The target is the CS domain of protein SGT1 homolog B from Arabidopsis thaliana.

Target sequence: KPMFRHEFYQKPEEAVVTIFAKKVPKENVTVEFGEQILSVVIDVAGEEAYHLQPRLFGKIIPEKCRFEVLSTKVEIRLAKAEIITWASLE

Starting nanobody, numbered sequentially: QWQLVESGGGLVQAGGSLRLSCTASGRAFSDYTMGWYRQTAGNEREWVAFILFLGGTVYADSVKGRFTISRDNAKNTVYLQMNSLKPEDTAVYYCARLRPGYIRRSGYGYWGQGTPVTVSS

Here is the predicted structure of the unmutated complex.
Amino acid sequence: KPMFRHEFYQKPEEAVVTIFAKKVPKENVTVEFGEQILSVVIDVAGEEAYHLQPRLFGKIIPEKCRFEVLSTKVEIRLAKAEIITWASLE
Amino acid sequence: QWQLVESGGGLVQAGGSLRLSCTASGRAFSDYTMGWYRQTAGNEREWVAFILFLGGTVYADSVKGRFTISRDNAKNTVYLQMNSLKPEDTAVYYCARLRPGYIRRSGYGYWGQGTPVTVSS
Repeated sequence: KPMFRHEFYQKPEEAVVTIFAKKVPKENVTVEFGEQILSVVIDVAGEEAYHLQPRLFGKIIPEKCRFEVLSTKVEIRLAKAEIITWASLE
Repeated sequence: QWQLVESGGGLVQAGGSLRLSCTASGRAFSDYTMGWYRQTAGNEREWVAFILFLGGTVYADSVKGRFTISRDNAKNTVYLQMNSLKPEDTAVYYCARLRPGYIRRSGYGYWGQGTPVTVSS
């Protein structure tokens, strides 16, 4: 069972991945953007680390990608390199 | 497909240092998050440190400031520099390629055979 679930939503220019991790400090979240890979580690104090690393359906522009750590979630915005509809996150 | 071989373990006095190495045989090493875990007798394996594919690092609280994980993608190798060692660091240390999703004690795709480290007082 995954510790956190995640969801995927997209616009023409952007794919958004949401990881439902509540009350995680920003310093406990590590995110890396490759040309077609997203990698996330969330360190949950006193429990475990959670890792998400999908091989993405399409290419992204790493320098335009960003993430935010919110009280109920980690929201990751992937800038698409091509304006195409992704059939799935991976 | 993948094999992971750890080396560099041994016996060291408290306060000492060791550098562990893990060489991977497998394709696309540079694409994977790698990690070190350790296991003491009678206990579950516990994570120590992860290194993401672009070099970002994550450490367990018990080793922060003392251990440094690094990687050399040209050599398909991950390192763990362990400084200021304590008797409680005594364990068998394992290198792992992490699976997406689950990285609890059983959440890795590939696993080395381990290198023992003993820290004596």

All structures and outcomes here are computed predictions, and none has been tested by experiment.

## Step 1: D31E

D31E is predicted to make the nanobody a slightly tighter binder than the starting design. In CDR1, Asp31 and Glu31 both rest against target Ile37, form a backbone hydrogen bond to Gln53 and make a salt bridge with Arg55. The replacement keeps the charge and adds one methylene, but the unchanged contacts do not explain the gain. This variant becomes the template, the best design so far, on which the next step builds.

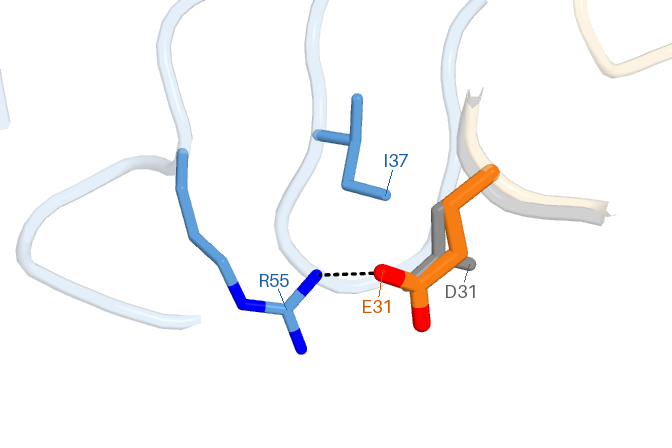
D31E beside target Ile37 and Arg55, with the old side chain gray, the new one orange and target residues blue. Throughout, dashed lines are the polar contacts of just the one model drawn; only those that persist from model to model count as bonds in the text.

## Step 2: P100D

The effect of P100D is predicted to be stronger binding. Pro100 in CDR3 only grazes target His51, Leu52 and Gln53, whereas Asp100 settles against the last two and hydrogen-bonds to the Gln53 backbone. Proline has neither an amide hydrogen nor a polar side chain, so aspartate may better suit this exposed stretch of target backbone. The replacement is kept.

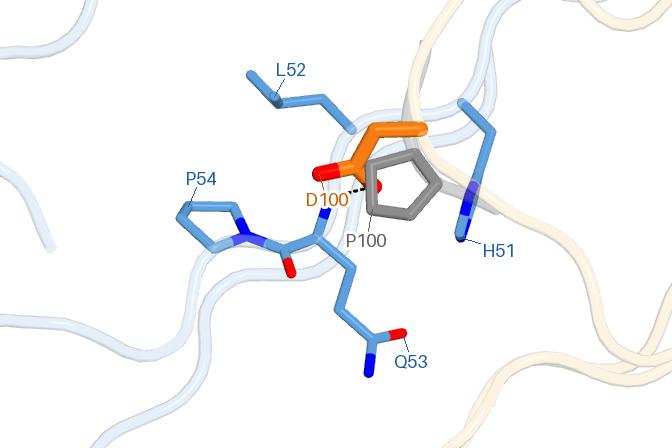
P100D with target His51 through Pro54.

## Step 3: F50L, L54G, L98I, D100S

With F50L, L54G, L98I and D100S, the binder's predicted hold on the target is stronger. In CDR2, the smaller Leu50 keeps target Val41 but loses Ala49, while Gly54 gives up packing against target Glu32 and retains its backbone hydrogen bond there. In CDR3, Ile98 still meets target His51, and Ser100 sheds packing but keeps the bond to the target Gln53 backbone.

Elsewhere, binder Phe53 gains target Phe33, and binder Thr33 loses its bond to target Ser39. Framework Trp47 and Asp61 both leave target Asp43, which may ease repulsion between the two aspartates. All four replacements enter the template, though none can be credited alone.

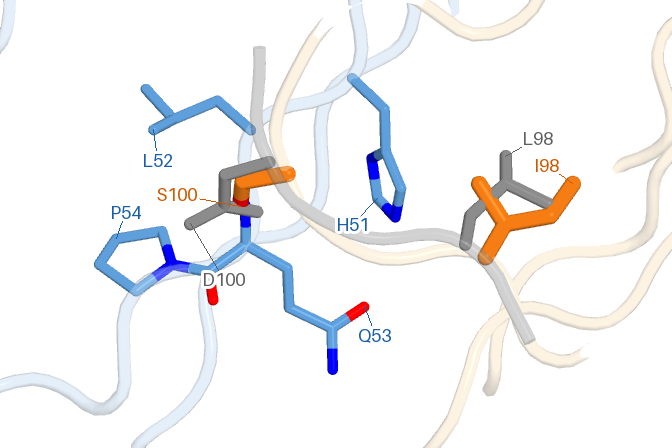
D100S and L98I with target His51 through Pro54.

## Step 4: G54S

The G54S variant's predicted affinity sinks below the template's. Ser54 preserves the backbone bond to target Glu32 and adds another hydrogen bond to it, and binder Thr33 regains target Ser39. These contacts do not explain the loss, a reminder that extra hydrogen bonds need not improve a design. Gly54 stays.

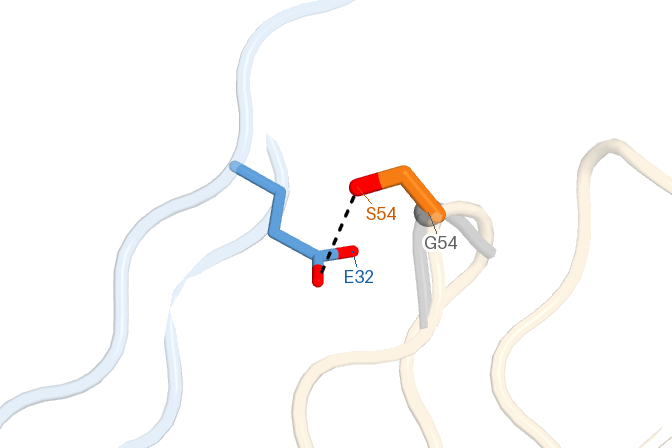
G54S beside target Glu32.

## Step 5: I98L, S100N

I98L with S100N is expected to make the binder neither tighter nor looser. Asn100 keeps the bond to the target Gln53 backbone and adds packing against target Leu52 and Gln53, but Leu98 nearly loses target His51. Framework Asp61 gains a backbone bond to target Glu47, bringing like charges together. Gains and losses may cancel, and the template is unchanged.

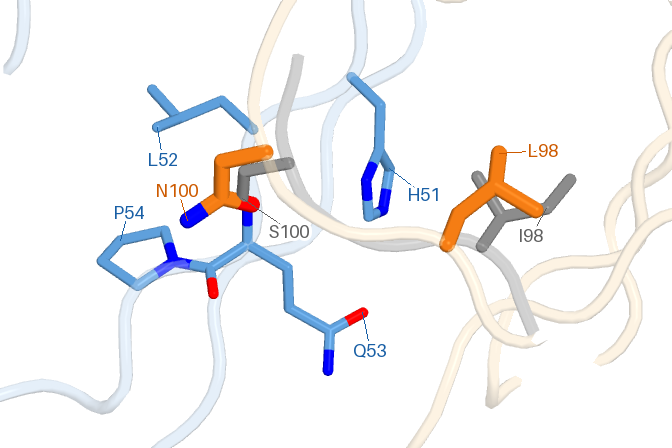
S100N and I98L with target His51 through Pro54.

## Step 6: E31R, F53R, V58N, I98T

The effect of E31R, F53R, V58N and I98T is predicted to be far weaker binding. No reliable pose emerges, so only the old contacts offer clues. Arg31 reverses a charge that pairs with target Arg55, and Arg53 replaces a ring lying across target Glu32, Phe33, Gly34, Ile37 and Ser39. Asn58 and Thr98 put polar groups where nonpolar ones meet target Val41 and His51, respectively. Any of these could contribute, and all are discarded.

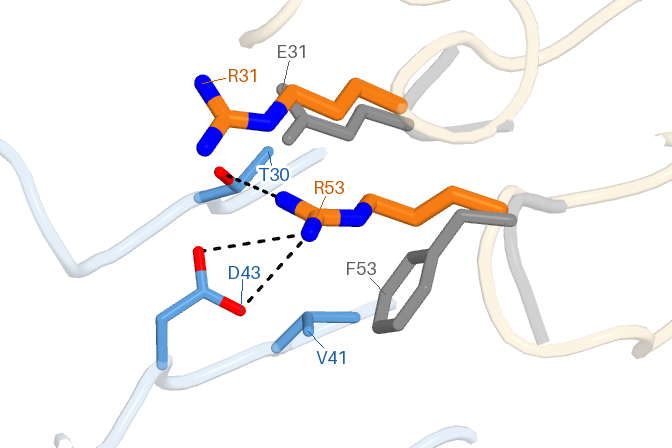
F53R and E31R, with the old binder overlaid on the new pose near target Thr30, Val41 and Asp43.

## Step 7: L52Y, V58Y

In the L52Y and V58Y variant, the binder's computed hold is much weaker, and its placement is uncertain. In the template, binder Leu52 covers target Thr30, Glu32, Ser39 and Val41, and binder Val58 meets Val41 and Asp43. Two tyrosine rings may be too bulky where CDR2 lies against these strands. Neither is kept.

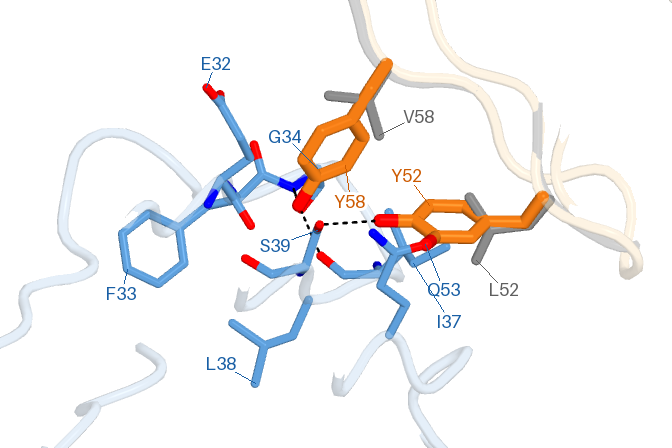
V58Y and L52Y, with the old binder overlaid on the new pose near target Glu32, Phe33, Ile37 and Ser39.

## Step 8: G101N

The G101N variant's modelled affinity falls far below the template's. Gly101 in CDR3 pairs backbone to backbone with target His51. Asn101 keeps that bond and adds contact with target Leu52, and framework Trp47 gains contacts too. However, binder Glu31, Leu52 and Phe53 lose target Ile37, Thr30 and Phe33, respectively. Making room for a side chain may disturb the other loops, and Gly101 is retained.

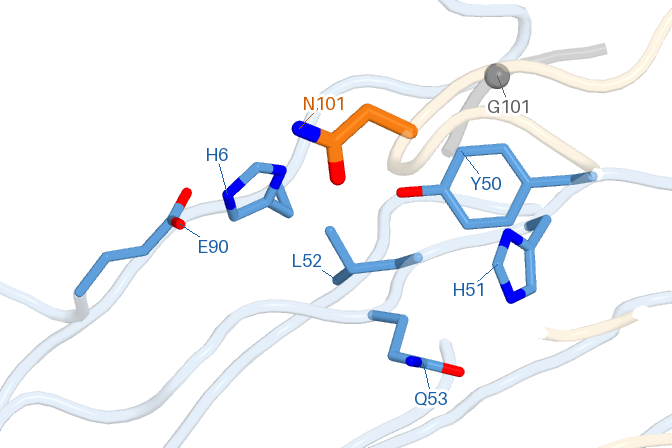
G101N with target His6, Tyr50 through Gln53, and Glu90.

## Step 9: G54S, S100G

G54S with S100G is predicted to make a far looser binder, with no dependable pose. In the template, these positions hydrogen-bond to target Glu32 and the Gln53 backbone. G54S is already unfavorable alone, and Gly100 may add to the damage by removing a hydroxyl and making CDR3 more flexible next to Gly101. Both are dropped.

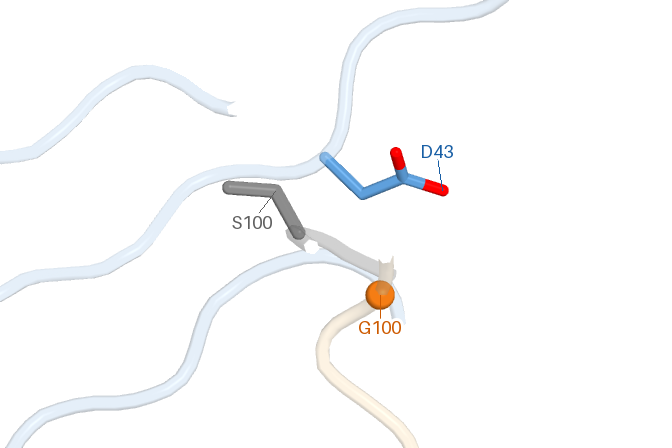
S100G, with the old binder overlaid on the new pose near target Asp43.

## Step 10: Y102W

Y102W leaves predicted binding neither stronger nor weaker. Tyr102 in CDR3 hydrogen-bonds to the backbone of target Lys1, Pro2 and Met3. Trp102 keeps only the Pro2 bond but spreads its larger ring across target Lys1, Phe4, Val44 and Glu48 through Tyr50. Among other shifts, binder Phe53 and Gly55 lose their backbone bonds to target Glu32. Broader packing seems to be offset by lost bonds, and Tyr102 stays.

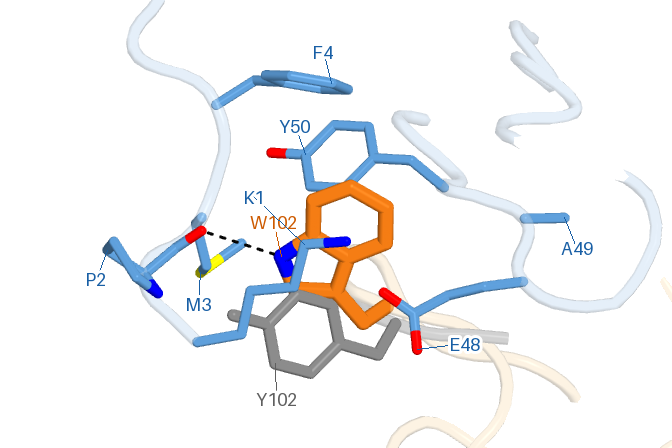
Y102W with target Lys1 through Phe4 and Glu48 through Tyr50.

## Step 11: R99E, R105S

With R99E and R105S, the binder's modelled hold is stronger. Arg105 has no consistent partner, whereas Ser105 hydrogen-bonds to target Glu48. Position 99 only brushes target His51 before and after. Besides adding that bond, the pair makes CDR3 less positive, which may alter its shape or electrostatics. Their contributions cannot be separated, and both join the template.

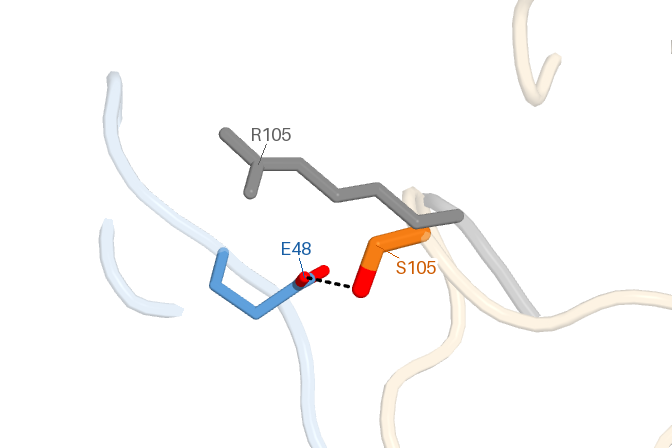
R105S beside target Glu48.

## Step 12: T33Q, L52N, F53W, E99L

With T33Q, L52N, F53W and E99L, computed affinity drops far below the template's, and the pose is unresolved. Binder Thr33 hydrogen-bonds to target His51 and Gln53, which a longer glutamine may overshoot. Asn52 removes a nonpolar contact surface for target Val41, and Trp53 may crowd target Gly34 and Ile37. Position 99 has little contact to lose. The cause is not isolated, and the set is rejected.

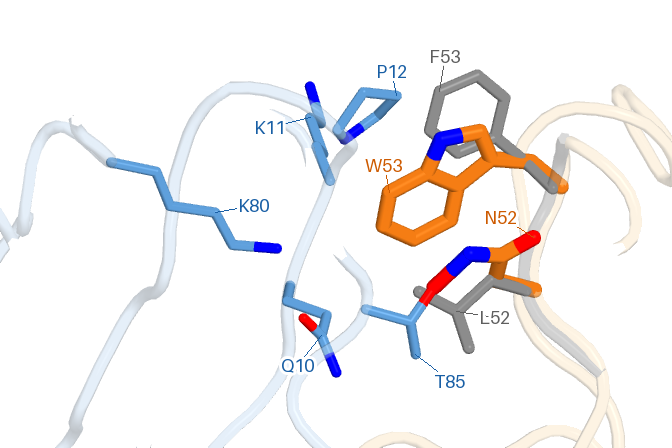
F53W and L52N, with the old binder overlaid on the new pose near target Gln10 through Pro12, Lys80 and Thr85.

## Step 13: G101L

G101L is expected to make the binder much looser. The pose shifts as Leu101 moves its backbone pairing from target His51 to Leu52 and leans against target Leu52, Pro54 and Glu90. Binder Glu31 regains a salt bridge to target Arg55, absent from the current template, but loses Ile37 and Gln53. Both a polar and a nonpolar replacement now fare badly, suggesting that there is little room for a side chain here. Gly101 stays.

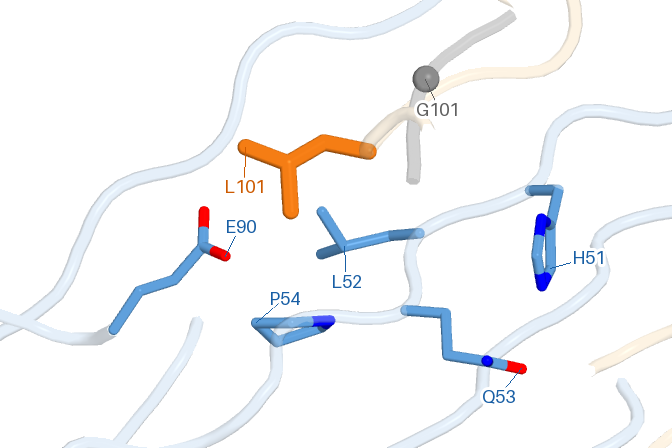
G101L, with the old binder overlaid on the new pose near target His51 through Pro54 and Glu90.

## Step 14: E31M, Y32T, G54N, S100V

The effect of E31M, Y32T, G54N and S100V is predicted to be much weaker binding, without a trustworthy pose. Binder Tyr32 only skims target Gln53, though its ring may support CDR1. Glu31, Gly54 and Ser100 each hydrogen-bond to target Gln53 or Glu32, so the set could unsettle all three loops at once. None is carried forward.

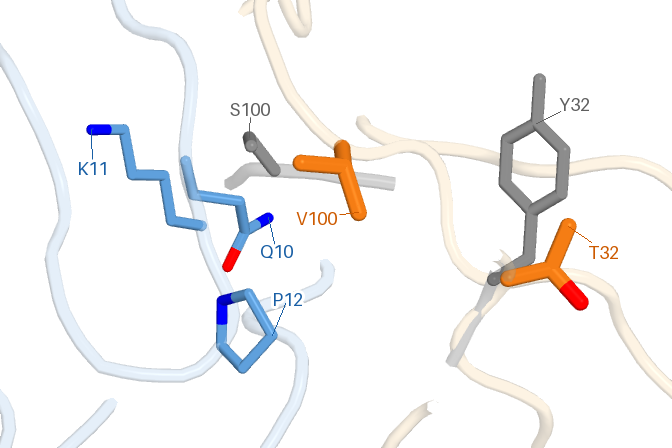
S100V and Y32T, with the old binder overlaid on the new pose near target Gln10 through Pro12.

## Step 15: E31D, G54K, S100E, S105T

With E31D, G54K, S100E and S105T, the binder's expected hold is about unchanged. The conservative Asp31 and Thr105 preserve their predecessors' contacts. Lys54 keeps the backbone bond to target Glu32 and reaches Phe33, while Glu100 keeps the bond to the target Gln53 backbone and adds packing there and at target Leu52. Long side chains evidently fit at both positions in this combination, but bring no net gain, so the template stands.

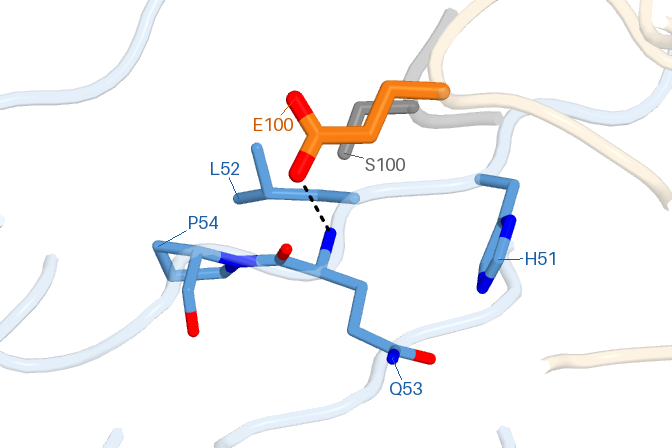
S100E with target His51 through Pro54.

## The resulting design

The best design is the template from step 11, which differs from the start by D31E, F50L, L54G, L98I, R99E, P100S and R105S. It is predicted to bind far better than the start, with a confidently modelled interface.

Final sequence: QWQLVESGGGLVQAGGSLRLSCTASGRAFSEYTMGWYRQTAGNEREWVALILFGGGTVYADSVKGRFTISRDNAKNTVYLQMNSLKPEDTAVYYCARIESGYIRSSGYGYWGQGTPVTVSS

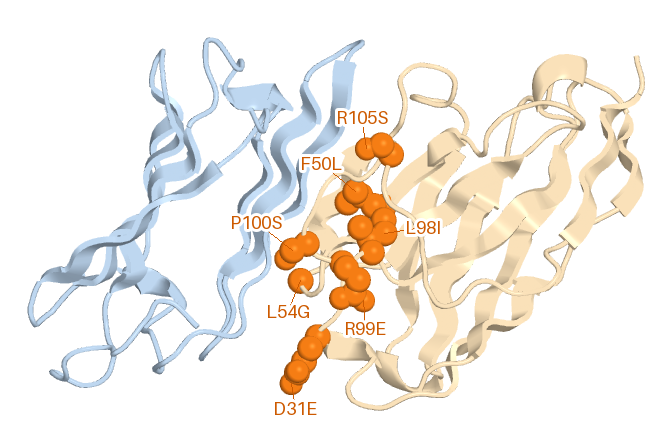
The final complex, with the target pale blue, the binder pale orange and side chains that differ from the start as orange spheres.

The predictions favor a binder that combines close packing with backbone hydrogen bonds. In CDR2, moderately sized nonpolar residues at 50, 52 and 58 cover target Val41, Phe53 lies over target Gly34 and Ile37, and the backbone of 54 through 56 bonds to target Glu32. Glycine is preferred to serine at 54, although lysine is tolerated alongside other replacements. In CDR1, an acidic residue at 31 and the short, polar Thr33 engage target Gln53, with Thr33 also bonding to His51.

In CDR3, the predictions favor a polar residue at 100 that bonds to the target Gln53 backbone, and glycine at 101 to pair with target His51. Tyrosine or tryptophan serves at 102. The best design also sets Ile98 and Ile103 against target His51, pairs Arg104 with target Asp43, and offers a small hydroxyl side chain at 105 to target Glu48.

The clearest change to avoid is a larger residue at binder position 101. Bulkier or more polar residues at 52, 53 and 58 also look risky, though that evidence comes only from combined replacements.